The target was a zinc finger CGNR domain-containing protein.

Target sequence: MQFRHDNMTGVQLAADLVNLHSGDWSVANVESVLRDHGIRRVEVDGAVATALRRWSARLRTVFVASTVTERCQAVNALLVDGAGSVYLTTHDNFGPHLHFAPDDDDLVGRVMAVTAGGLAIFTVEAEGSRLGACSRRGCPLVFVDTSRTGRRAYCSARCGNTDAVQRHRARTAP

Starting minibinder sequence: MPRVEVSERTIRTASGREFNVGIIMVRVSEGTVMIVFFLPNGALVKRFLVPVDPDTDEPDPAAVQRATDAFAERLERVR

A model of the two together, with the target as the first chain:
């Protein structure tokens, strides 16, 4: 499978935002994640961080989907919202005119398009596979499976080891 | 649920620069599609409305090409 070029930016960004949502969500950390993924013209304030936190919760639905059908439905919903909307407005006092929301230059809107679009392209190429949530109980992390087999169950080897220990103790508990 | 499609293509600008561009198409009404072009790094995202060809029920190819050309002109300015 030839992947990991341009569409991987959106997919990896989506995973990192979802995982940041489960961790230390702050203006600085959001800004860092966006910049680490090469997003341009990054200026994050409280409103941007709040909007991206809300979007990241929705991105999670793609990773936690348990069937290909569920994943496709989640991706389609994100594509519709990530594409934006068209509506009539008189906000500028010049009578009714068509307006896109969000504006093309808006950072939140750009991140929404890049992540929704990237997830959609990846889902097609991976035939609905290779996106997952960590199988360890209590771990909120999600991942993109770039392994040869595509059978990854944990976000890390550490979580795999921790889960094996937890399962063993549960079977042998007094 | 609105019909939505996604694709990628390479767009070559007039100066010869090449970009991998993501394309989201969302049908917003029976006769109209919204096209969103985006670069993977979010440096440029642009939206266009194009009509649906009533004979094929697909976005009008000439209108899609005009939107593509307009996006390509904006790509020349990306740093």
């Amino acid at each position: 499978m030839q992947f990991r070029h341009d569409n991987m930016t959106g997919v990896q960004l989506a995973a990192d935002l979802v995982n940041l949502h489960s961790g230390d969500w702050s203006v600085a950390n959001v800004e860092s994640v966006l910049r680490d993924h090469g997003i341009r013209r990054v200026e994050v304030d409280g409103a941007v961080a709040t909007a991206l936190r809300r979007w990241s919760a929705r991105l999670r639905t793609v990773f936690v989907a348990s069937t290909v059908t569920e994943r496709c439905q989640a991706v389609n919903a994100l594509l519709v919202d990530g594409a934006g909307s068209v509506y009539l407005t008189t906000h500028d006092n010049f009578g009714p005119h068509l307006h896109f929301a969000p504006d093309d230059d808006d950072l939140v809107g750009r991140v929404m398009a890049v992540t929704a679009g990237g997830l959609a392209i990846f889902t097609v190429e991976a035939e609905g596979s290779r996106l997952g949530a960590c199988s360890r109980r209590g771990c909120p992390l999600v991942f993109v499976d770039t392994s040869r087999t595509g059978r990854r169950a944990y976000c890390s080897a550490r979580c795999g080891n921790t889960d094996a220990v937890q399962r063993h103790r549960a079977r042998t508990a007094p | 649920m609105p019909r939505v499609e996604v694709s990628e293509r390479t767009i070559r600008t007039a100066s010869g620069r090449e970009f991998n561009v993501g394309i989201i198409m969302v049908r917003v009404s029976e006769g109209t599609v919204m096209i969103v072009f985006f670069l993977p790094n979010g440096a440029l995202v642009k939206r266009f409305l194009v009509p649906v060809d009533p004979d094929t029920d697909e976005p009008d190819p000439a209108a899609v090409q005009r939107a593509t050309d307009a996006f390509a002109e904006r790509l020349e300015r990306v740093r």

None of these binders was made or assayed; all structures and binding effects are predictions.

## Trial 1: P2A and R47Q

The first trial applied P2A and R47Q to the starting design, the initial parent. Binder loop residue P2 lay against target V80, while R47, on strand 4, hydrogen-bonded to the target's A83 backbone, rested on F100 and formed a salt bridge with D104.

In this mutant, predicted binding was greatly diminished. No reliable pose emerged. Losing the arginine's charge and reach was a plausible cause, although the two changes could not be separated.

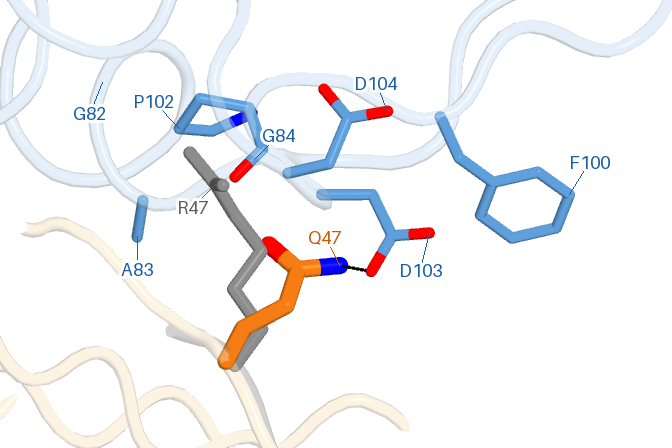
R47Q near target A83, F100 and D104, with the old side chain gray, the new one orange and target residues blue. Only one of the repeated predictions is pictured each time, with dashes for its possible hydrogen bonds; the discussion ignores those that don't recur across predictions.

## Trial 2: V45L and K46R

V45L and K46R altered neighbors on strand 4, where V45 touched target R110 and K46 formed a salt bridge with target D104.

If tested, this variant would be expected to come out ahead of the parent, and both changes were carried forward. L45 reached target D104 as well as R110, while R46 stayed against D104 and paired with D105. Binder R47 gained a hydrogen bond to the target's P102 backbone, and binder F38 shifted from target G117 to A113. The larger side chains may together have fitted this acidic loop better.

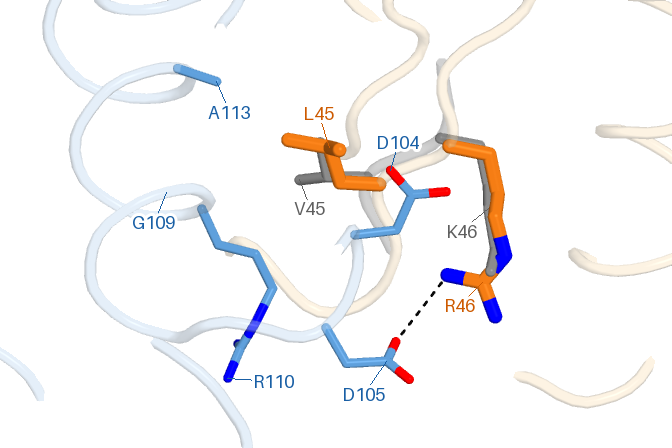
V45L and K46R beside target D104, D105 and R110.

## Trial 3: R47K

R47K exchanged one basic residue for another. The arginine had hydrogen-bonded to the target backbone at A83 and P102, besides engaging F100 and D104.

The variant was predicted to bind far less tightly than the parent. K47 merely touched target D104, and binder M34 lost contact with target F100. Positive charge alone seemed insufficient, probably because lysine cannot reproduce the spread of hydrogen bonds offered by arginine's flat guanidinium group.

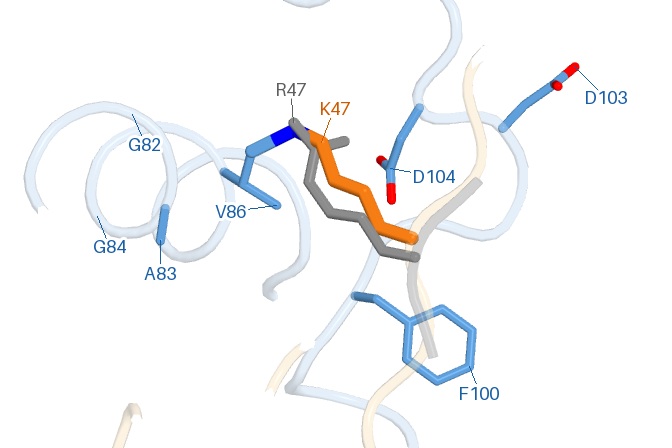
R47K with target A83, F100 and D104.

## Trial 4: N41S

N41S shortened a binder loop residue whose backbone hydrogen-bonded to that of target R40.

The mutant's modelled binding was sharply reduced. S41 only grazed target G38 and I39, and the backbone bond disappeared. Asparagine readily adopts unusual turn conformations, so it may have held the loop in the shape this bond required.

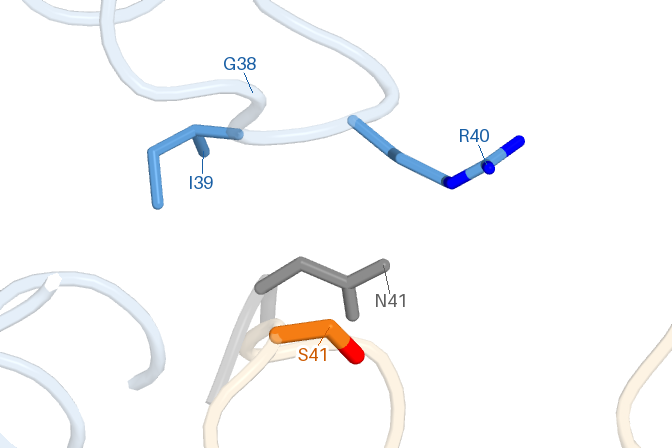
N41S next to target G38, I39 and R40.

## Trial 5: N20Y and R47M

N20Y replaced a strand 2 residue hydrogen-bonded to target D6, and R47M replaced the arginine spanning target A83, F100, P102 and D104.

In a test, this pair would be expected to fall far behind the parent. The binder could not be placed with confidence. Methionine cannot form a salt bridge, and tyrosine may have been too bulky beside D6; either could have been responsible.

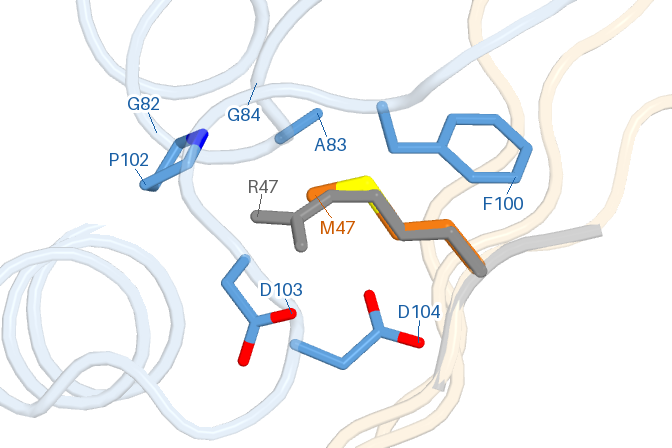
R47M, laid onto the parent's pose, near target A83, F100 and D104.

## Trial 6: L49Q

L49Q put an amide on strand 4, where leucine had contacted target V86, L98 and F100.

This variant was computed to bind less tightly than the parent. Q49 made no lasting contact, and binder R47 slipped off target F100, although binder V26 picked up target V80 and A83. A polar side chain was probably a poor match for this hydrophobic patch.

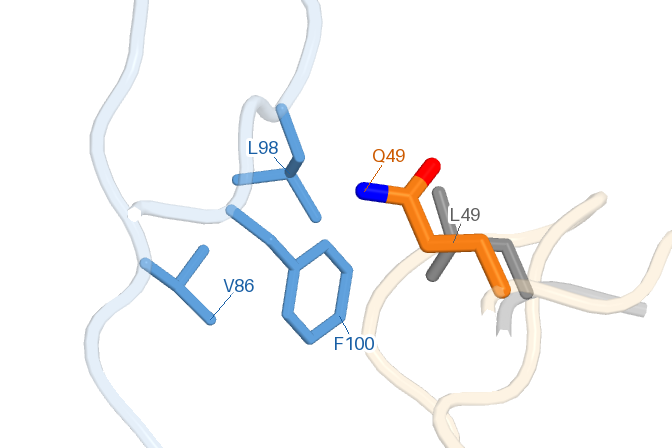
L49Q beside target V86, L98 and F100.

## Trial 7: N41V

N41V placed a branched, nonpolar residue at the loop position that shared a backbone hydrogen bond with target R40.

Predicted binding was severely weakened in the mutant, which had no dependable pose. Valine favors extended backbones and may have distorted the turn. Together with N41S, this suggested a specific need for asparagine's conformational preferences.

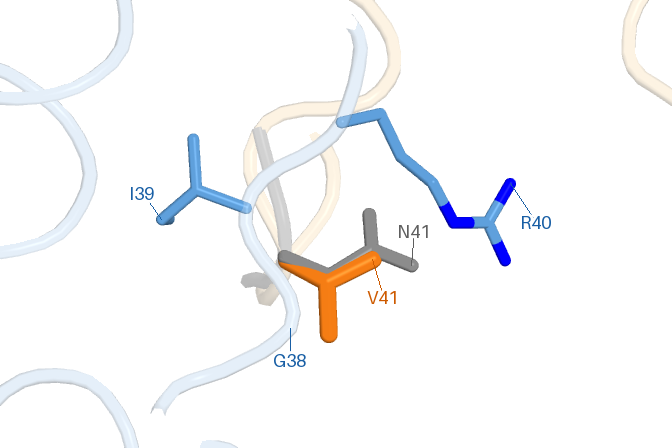
N41V with target G38, I39 and R40.

## Trial 8: V36L

V36L enlarged a strand 3 side chain that sat against target A83.

Were it tested, the variant would be expected to trail the parent by a wide margin. Its bound position was unresolved. A surface formed by alanine allows close approach, so there may have been no room for an extra carbon.

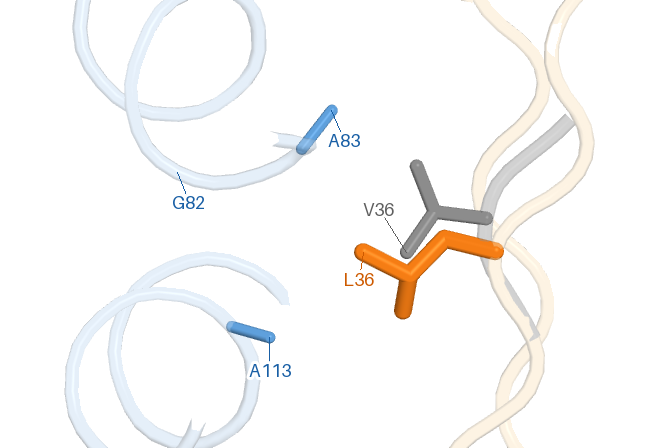
V36L near target G82, A83 and A113.

## Trial 9: M34L and R47K

M34L was combined with R47K. On strand 3, M34 lay across target A83, G84, S85 and F100, adjoining the arginine's network around target A83, P102 and D104.

The variant was predicted to bind much more weakly than the parent. L34 retained only A83 and F100. K47 kept the A83 hydrogen bond and F100 contact but lacked the salt bridge. Because R47K was already very costly alone, the effect of M34L remained uncertain.

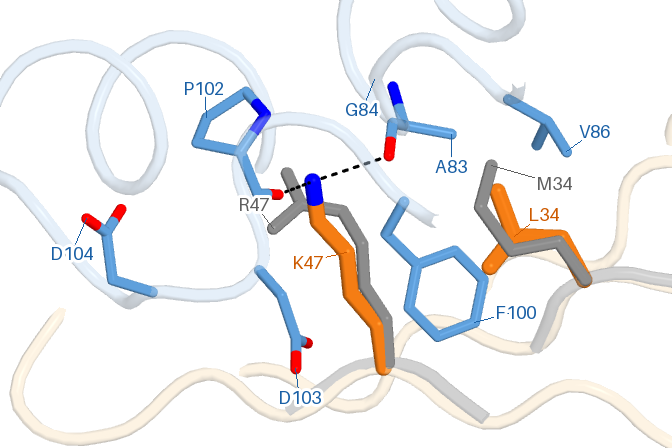
M34L and R47K with target A83, F100 and D104.

## Trial 10: S7M and F38L

S7M changed a strand 1 residue that just brushed target I121, while F38L removed a strand 3 ring resting on target A113 and V114.

The mutant's computed binding dropped steeply, and no convincing complex was obtained. Leucine may have covered the target helix less fully than phenylalanine, though a contribution from S7M could not be excluded.

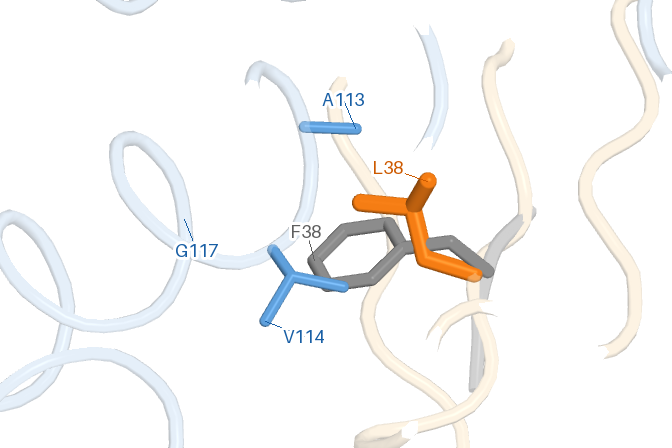
F38L, superimposed on the parent's pose, beside target A113, V114 and G117.

## Trial 11: V4Y

V4Y introduced an aromatic ring on strand 1, where valine nestled against target N76, L79 and V80.

If assayed, this variant would be expected to finish far behind the parent. There was no trustworthy pose to inspect, but tyrosine was plausibly too large for the space between binder strand and target helix.

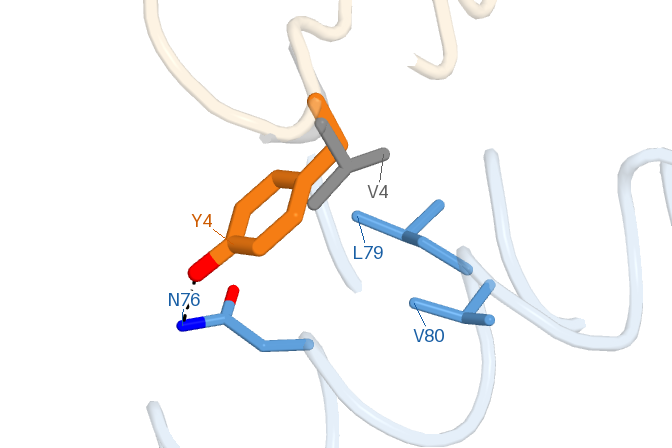
V4Y next to target N76, L79 and V80.

## Trial 12: M34A

M34A trimmed the methionine covering target A83, G84, S85 and F100 to a methyl group.

The variant was modelled as binding far less tightly than the parent. A34 reached only F100, and new contacts elsewhere with target V80 and A113 did not compensate. Methionine's long, flexible chain apparently filled space that alanine left empty.

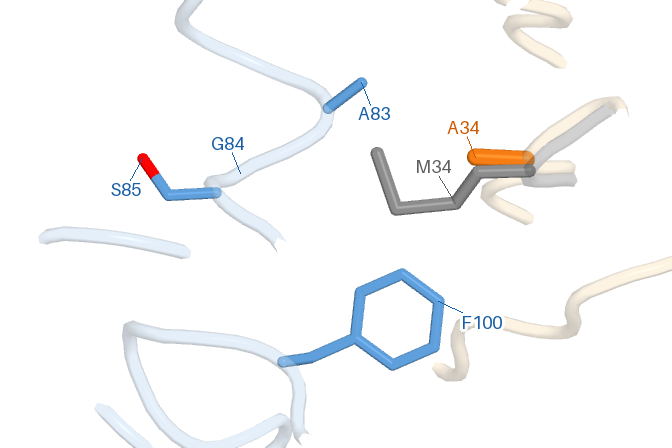
M34A with target A83, G84, S85 and F100.

## Trial 13: N20R and L45A

N20R replaced the hydrogen-bonding partner of target D6, and L45A shortened the leucine touching target D104 and R110.

In this mutant, predicted binding was greatly reduced. R20 lost the D6 bond and sat near the likewise positive target R4, while A45 kept only R110. Binder R46 also ceased to rest against D104. Repulsion and looser packing may both have contributed.

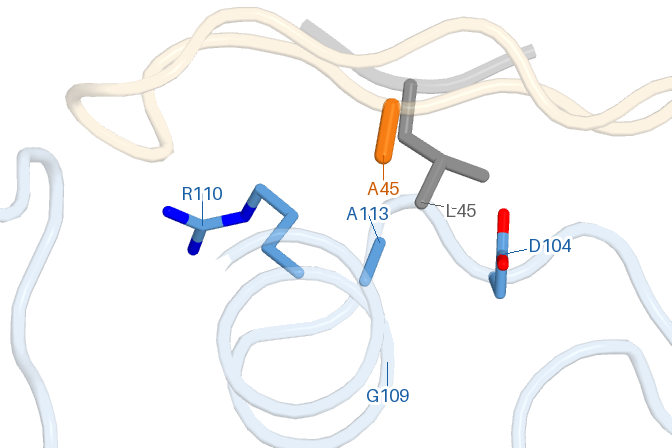
L45A near target D104 and R110.

## Trial 14: F38M

F38M substituted a flexible chain for the ring lying on target A113 and V114.

On testing, the variant would be expected to rank far below the parent. It yielded no well-defined pose. Since this change was made alone, it suggested that hydrophobicity was not enough here and that the ring's broad, rigid shape mattered.

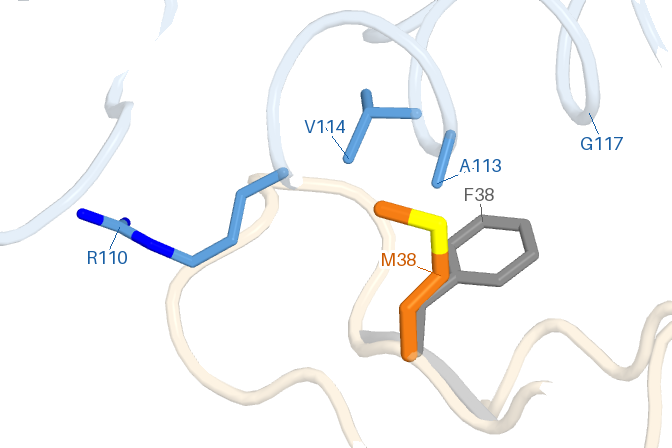
F38M, overlaid on the parent's pose, with target A113, V114 and G117.

## Trial 15: E8Q

E8Q neutralized a strand 1 glutamate that touched target I121 and formed a salt bridge with target R4, but also lay near target E125.

The variant was predicted to bind more tightly than the parent, and the change was kept. Q8 preserved the I121 contact and hydrogen-bonded to target N7, while binder I24 gained contact with target A113. Relief of repulsion from E125, together with the new bond, probably outweighed the lost salt bridge.

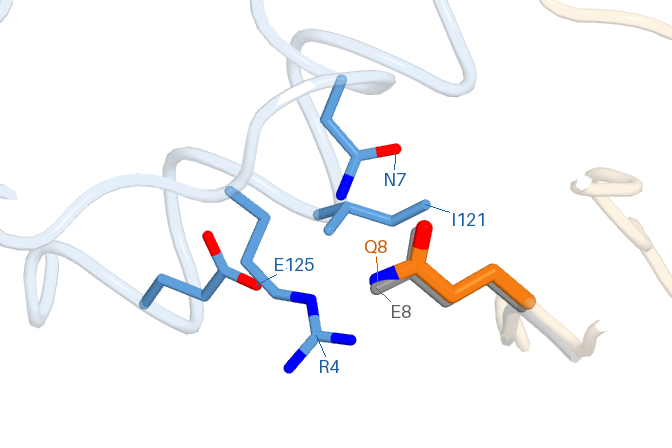
E8Q among target R4, N7, I121 and E125.

## Trial 16: R47V

R47V put a short, nonpolar residue in place of the arginine engaging target A83, F100, P102 and D104.

The mutant's predicted binding was greatly diminished relative to the new parent, and its placement was uncertain. Valine presumably lacked both the reach and the polar groups to sustain that network.

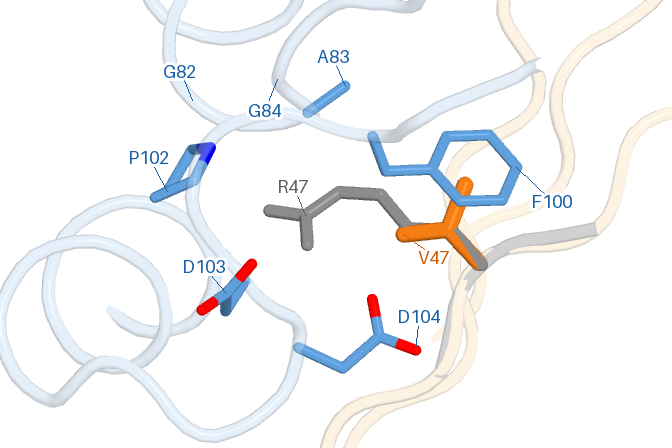
R47V, laid onto the parent's pose, near target A83, F100, P102 and D104.

## The final design and the target's preferences

The best design carried V45L, K46R and E8Q. It was predicted to bind better than the starting design, with a confidently modelled interface.

Final sequence: MPRVEVSQRTIRTASGREFNVGIIMVRVSEGTVMIVFFLPNGALLRRFLVPVDPDTDEPDPAAVQRATDAFAERLERVR

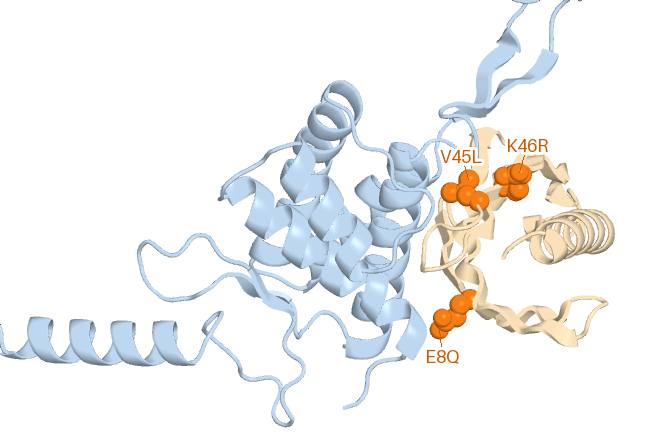
The final complex, with the target pale blue, the binder pale orange and the side chains changed by E8Q, V45L and K46R as orange spheres.

The predictions favored a binder sheet with closely fitted hydrophobic side chains: compact valines at 4 and 36, methionine at 34, phenylalanine at 38 and leucine at 49. Binder V6 and I24 also contacted the target's helices but were never varied. Near the target's acidic D104 and D105, the preference was for arginine at 47, supported by the L45 and R46 pair. Neutral amides suited positions 8 and 41, and possibly 20, which was never changed alone.

The predictions argued against adding bulk at 4 or 36, truncating 34, removing the ring at 38, making 49 polar or leaving a negative charge near target E125. They also disfavored both replacements of binder N41 and every variant lacking R47, even those that kept its positive charge.